# Redesigning a nanobody against a CRM domain-containing protein

Our target was a CRM domain-containing protein: MTDADLRAEAHDLDVTVWVGKGGIEPVIDECNDQLAARDLVKVKFLRAARGGTTVEDLAEDLAEATSADLIETRGNTAVLHR

Our starting nanobody, numbered sequentially along its chain, was: EVQLVESGGRLVRTGGSLRLSCAASGFTVSTTAMGWFRQAPGKEREVVAAISARRGITTHASFVKGRFTISRDNAKNTVYLQMNSLKPEDTAVYYCAALIERRGEPDNYDDYWGQGTQVTVSS

Backbone model:
């Protein structure tokens, strides 16, 4: 599956993980569970999570913490692939 | 105008059950990502459960371990949190939230919140 195919699939995904003021730590386990069950996971970064940082930085941190690839960031969401 | 109104929070005994309701207006629950969050004294607001916009995929935080269930009633434009086997640790203000996509900005969502409803679980 090409990167273009993954990005097209990512576009149609529902958001299923919400990152809030506590940052990525509280959602790592849930994100791992979803990545074990699904190819792609879309994460939304709430406004409260983004103070003093960016969606891109948070997404990169979450991808590293879950041993996943960051496929894209778009708006205030990111898509992870394992 | 987007509004979320939580109700149903009260004092219950350990082991008890409670159903929270979140009445939504200004948007359609059936096509909107919805979630329940809670904030205990001295802690950050944390996700409890969520239901996805289109496919209705439900997710639940590991700390509720099958005790809580999020659901929606599209005819009533309402989201529920069924809470069973309640513990003192579940004592918190529970908030309903919605993710609404900004017009013309794909994957750019604004989050909307209700006022919260207090759940207190006595030992």
């Amino acid at each position: 599956m090409t990167d273009a195919d993954l990005r097209a699939e990512a576009h149609d995904l529902d958001v299923t993980v919400w990152v809030g003021k506590g940052g990525i730590e509280p959602v790592i386990d849930e994100c791992n569970d979803q990545l074990a069950a699904r190819d792609l996971v879309k994460v939304k970064f709430l406004r409260a999570a983004r103070g003093g940082t960016t969606v891109e930085d948070l997404a990169e941190d979450l991808a590293e913490a879950t041993s996943a690839d960051l496929i894209e960031t778009r708006g205030n969401t990111a898509v992870l692939h394992r | 105008e987007v509004q979320l109104v939580e109700s149903g929070g009260r004092l219950v005994r350990t082991g008890g059950s409670l159903r929270l309701s979140c009445a939504a207006s200004g948007f359609t629950v059936s096509t909107t990502a919805m979630g329940w969050f809670r904030q205990a004294p001295g802690k950050e607001r944390e996700v409890v459960a969520a239901i996805s916009a289109r496919r209705g995929i439900t997710t639940h935080a590991s700390f509720v371990k099958g005790r809580f269930t999020i659901s929606r009633d599209n005819a009533k434009n309402t989201v529920y949190l069924q809470m069973n086997s309640l513990k003192p640790e579940d004592t918190a203000v529970y908030y309903c939230a919605a993710l609404i996509e900004r017009r013309g900005e794909p994957d750019n969502y604004d989050d909307y919140w209700g006022q919260g409803t207090q759940v207190t679980v006595s030992s």

Every structure and every effect on binding here came from computation rather than measurement.

## Mutant 1

We began in the binder's CDR3 with D111->G, which was predicted to bind worse. The aspartate had formed a salt bridge with target K44 and rested against L46. Glycine offered no side chain for either job, and the mutant could not be placed reliably. The starting design remained the running best.

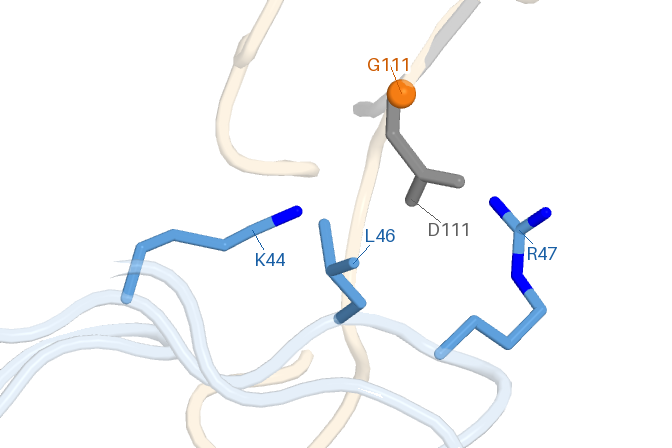
D111->G is overlaid on the earlier pose, with the old side chain gray, the new residue orange, and target K44, L46 and R47 blue. Throughout, dashed lines are the polar contacts of just the one model drawn; the text goes by what most predictions agree on, which may be fewer bonds.

## Mutant 2

Next came S52->F in CDR2, which the calculation disfavored. Serine had hydrogen-bonded to target D14. With phenylalanine, no dependable binding geometry emerged, so we could not tell what the ring did.

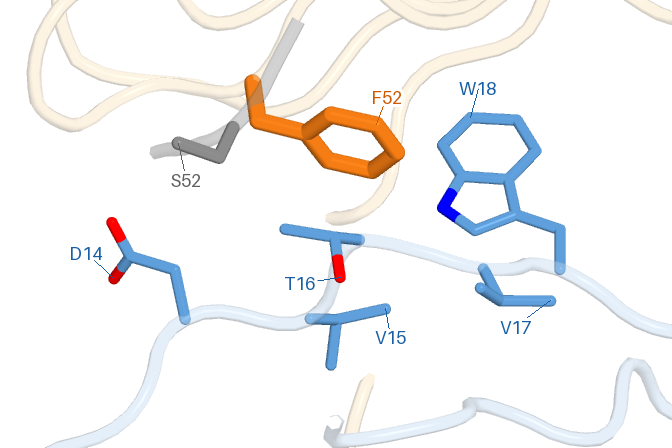
S52->F is shown with target D14 through W18.

## Mutant 3

Back in CDR3, D111->E was predicted to be beneficial. Glutamate kept the contacts with target K44 and L46, and also reached R47, hydrogen-bonding to its backbone. That extra reach apparently outweighed two losses: binder L99 left target V15, and binder D110 lost its salt bridge to target R47. This became the running best.

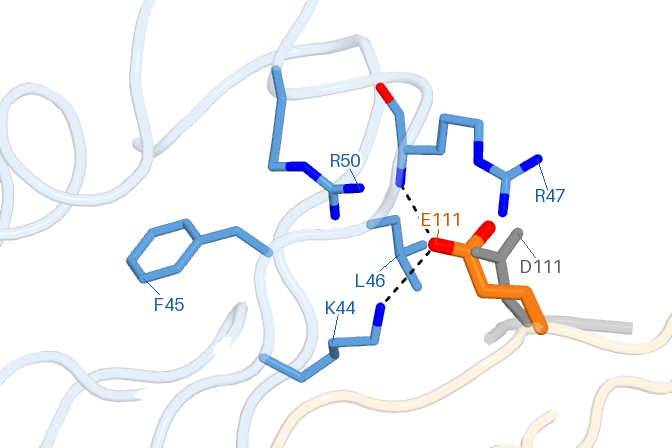
D111->E is shown with target K44, L46 and R47.

## Mutant 4

A50->F in CDR2, with R102->Y and D107->Q in CDR3, was strongly disfavored by the calculation. Phenylalanine extended its packing from target W18 to T16 and V17, and tyrosine removed a positive charge near target R47. Glutamine, however, surrendered salt bridges to target K42 and R74. That was a plausible cost, though no change was tested alone.

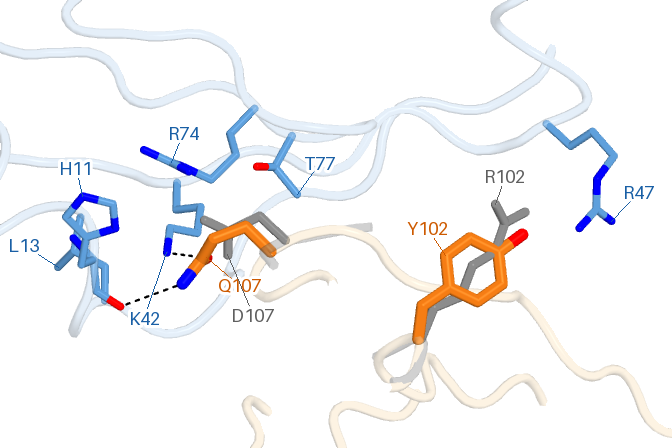
D107->Q and R102->Y appear with target K42, R47 and R74.

## Mutant 5

Combining R55->S in CDR2 with D107->Y and Y109->A in CDR3 was predicted to be deleterious. Serine added a hydrogen bond to target D14, but binder S52 lost its own. Y107 traded salt bridges for hydrogen bonds to target H11 and R74, while A109 lacked the ring that had lain against target V15, K44 and T77.

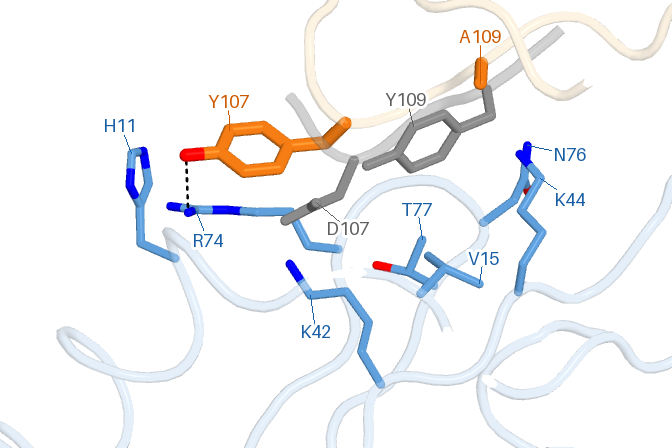
D107->Y and Y109->A appear with target H11, V15, K44 and R74.

## Mutant 6

S52->M and R54->Y in CDR2, plus E111->L in CDR3, gave a mutant predicted to bind far worse. The old CDR2 residues had both engaged target D14, and binder E111 had paired with target K44. The model found no trustworthy arrangement, leaving the new contacts unknown.

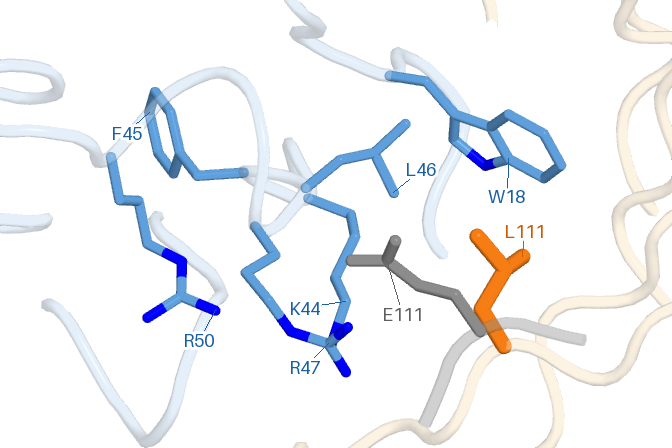
E111->L is shown with target K44, L46 and R47.

## Mutant 7

M34->T in CDR1, with S52->F and T59->Q in CDR2, was favored by the calculation. The binder shifted. F52 lay along target V15 through W18, while Q59, unlike the loosely touching threonine, packed against target V17, W18 and E30 and hydrogen-bonded to the W18 backbone. Binder residue 34 only grazed W18, before and after.

Elsewhere, binder R54 and R55 lost hydrogen bonds, but binder A33, E44 and H60 gained interactions with target W18, K21 and E30, respectively. Remember that S52->F alone had been disfavored, so its effect probably depended on the surrounding residues. All three changes joined E111 in the running best.

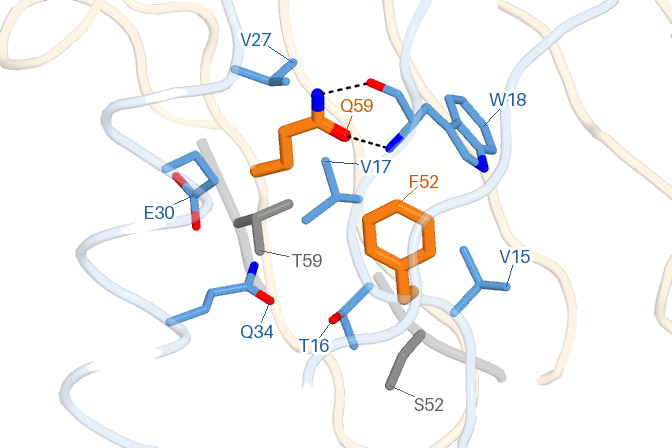
S52->F and T59->Q appear with target V15 through W18 and E30.

## Mutant 8

The calculation disfavored the CDR3 pair L99->Y and D107->H. Tyrosine kept contact with target W18 and added L46, but histidine gave up the packing against target G75 and merely brushed R74. Binder E101 also lost a salt bridge to target K44, which may have offset the added packing.

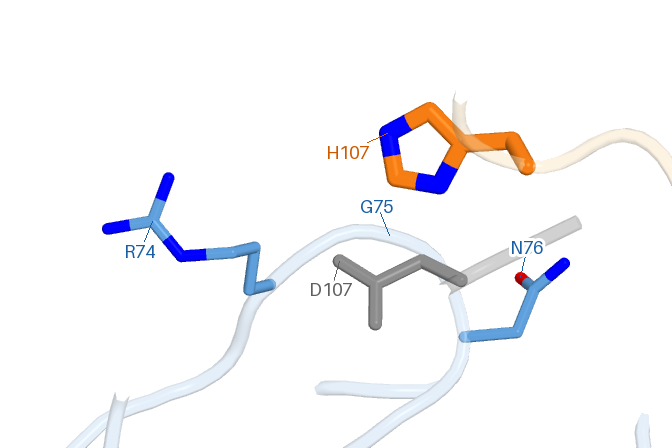
D107->H appears with target R74, G75 and N76, with the old binder overlaid on the new pose.

## Mutant 9

I57->L in CDR2, with D107->E and E111->R in CDR3, was predicted to be strongly deleterious. Binder I57 had touched target T16 and R38, and binder D107 target G75. In the shifted pose, binder E111 had paired with target R47, so arginine might have brought repulsion. Without a reliable placement, that remained a guess.

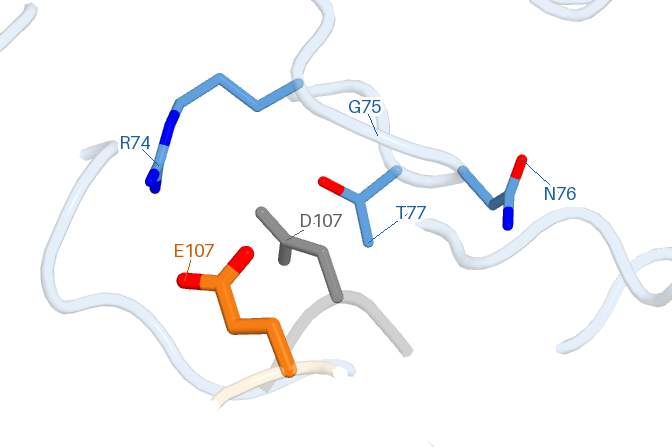
D107->E is overlaid on the earlier pose, with target R74 through T77.

## Mutant 10

With A50->P and R55->Y in CDR2 and D107->S in CDR3, the nanobody was predicted to bind much worse. Proline still met target W18, tyrosine found no lasting partner, and serine only skimmed the target's G75 loop. Other binder residues lost bonds to target K21, E30 and K44, suggesting a wider disturbance.

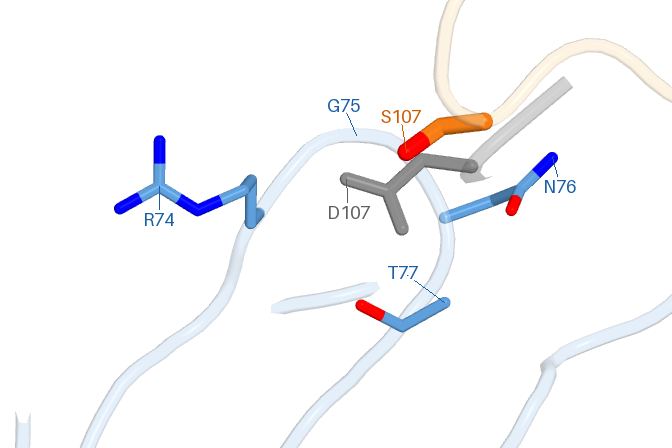
D107->S is shown with target R74 through T77.

## Mutant 11

The calculation strongly disfavored A33->I in CDR1 with R54->N and Q59->I in CDR2. Binder R54 had lacked a steady partner, but A33 and Q59 had both contacted target W18. Isoleucine might have crowded that ring, and could not supply glutamine's hydrogen bond, though the modelled complex was too uncertain to settle the cause.

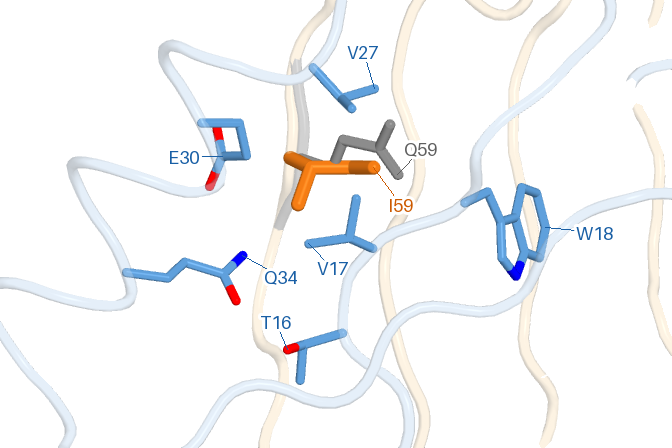
Q59->I is overlaid on the earlier pose, with target V17, W18 and E30.

## Mutant 12

L99->V in CDR3 was predicted to be roughly neutral. The smaller hydrophobic side chain still reached target W18. Binder D107 gained a backbone hydrogen bond to target N76, while binder E44 lost its salt bridge to target K21. The running best kept leucine.

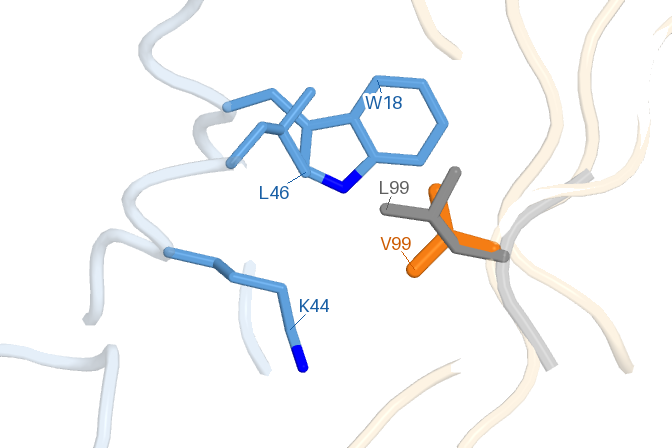
L99->V is shown with target W18, K44 and L46.

## Mutant 13

Q59->R in CDR2, with D107->S and E111->Q in CDR3, was predicted to be highly deleterious. The original residues had engaged target W18, G75 and R47, respectively, so three parts of the interface were altered at once. No convincing complex emerged to show which mattered most.

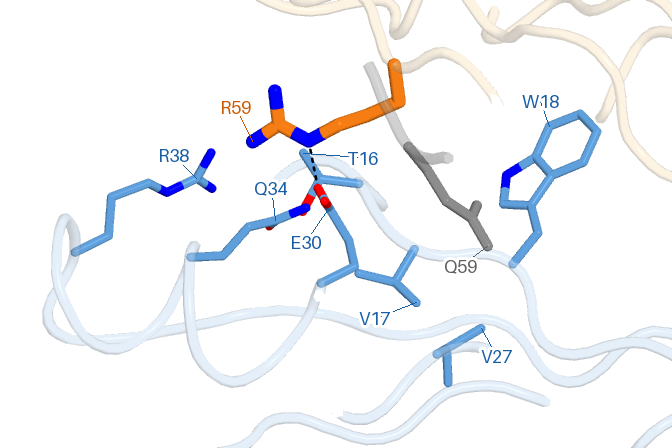
Q59->R is shown with target V17, W18 and E30.

## Mutant 14

R54->Y and T58->R in CDR2, with E101->W in CDR3, were together disfavored by the calculation. Tyrosine gained packing against target D14, while binder residue 58 stayed at the fringe. Tryptophan forfeited the salt bridge to target K44 without finding a steady contact, perhaps the main cost. Binder H60 also lost its hydrogen bond to target E30.

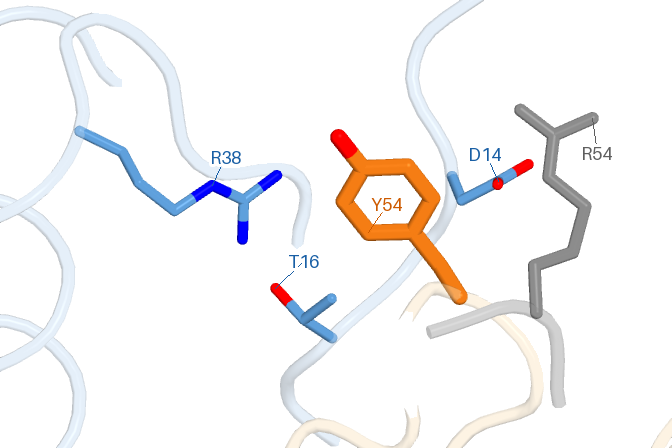
R54->Y is shown with target D14, T16 and R38.

## Mutant 15

L99->D in CDR3 was predicted to bind worse. Aspartate kept contact with target W18 and even gained a salt bridge to K44, but the binder's framework lost bonds to target K21, P26 and E30. Since valine had been tolerated, a charge beside the tryptophan may have been the difficulty.

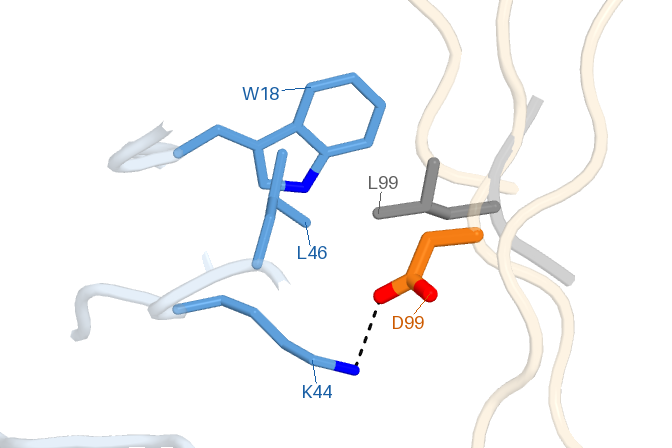
L99->D is shown with target W18, K44 and L46.

## Mutant 16

R54->G in CDR2 with E105->G in CDR3 was predicted to bind better, and became the running best. Neither position contacted the target steadily, before or after, so the contacts did not explain the gain.

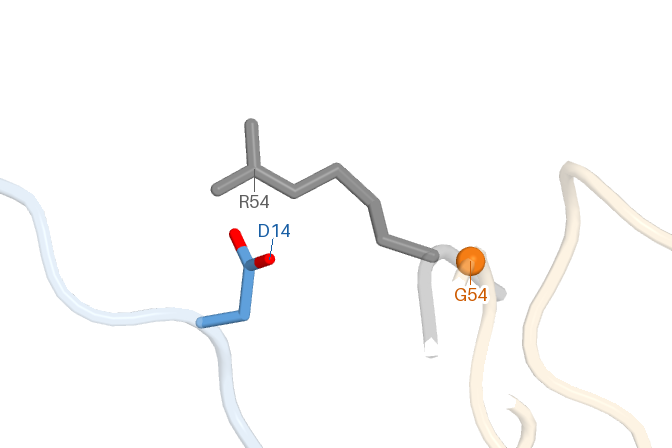
R54->G is shown with target D14.

## What the predictions favored

Mutant 16 was the overall best, confidently modelled and predicted to bind far better than the start. It carried M34->T, S52->F, R54->G, T59->Q, E105->G and D111->E.

Its sequence was: EVQLVESGGRLVRTGGSLRLSCAASGFTVSTTATGWFRQAPGKEREVVAAIFAGRGITQHASFVKGRFTISRDNAKNTVYLQMNSLKPEDTAVYYCAALIERRGGPDNYDEYWGQGTQVTVSS

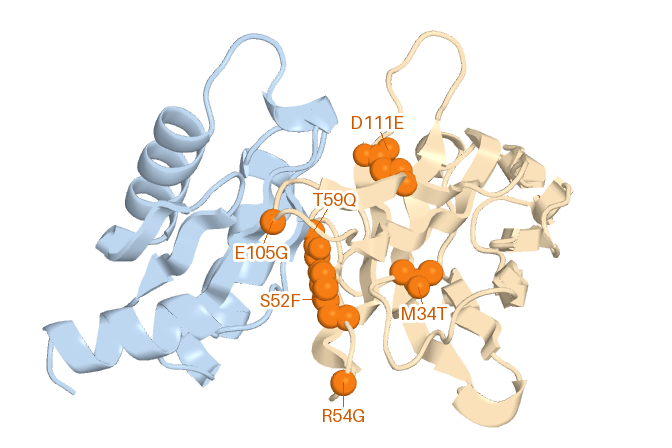
The final complex shows the target in pale blue and the binder in pale orange, with side chains that differ from the start as orange spheres.

So what did this target want? The predictions favored a largely hydrophobic cradle for target W18, built from small residues at binder 33 and 50, aromatic F37 and F52, and leucine or valine at 99. Binder Q59 added a hydrogen bond to that strand's backbone, although F52, Q59 and T34 earned their place only as a group.

Around this core, they favored acidic side chains facing target K44 and R47, most clearly glutamate at binder 111 and possibly at 101. Binder Y109 packed against those same residues, D107 met the target's G75 loop, and the framework contacted target K21, P26, E30 and D33.

The predictions argued against removing the acid at binder 111 or adding one at 99. Every mutant replacing binder D107 or Q59 was also disfavored, though always alongside other changes. Above all, they warned against gaining one local contact at the price of bonds across the rest of the interface.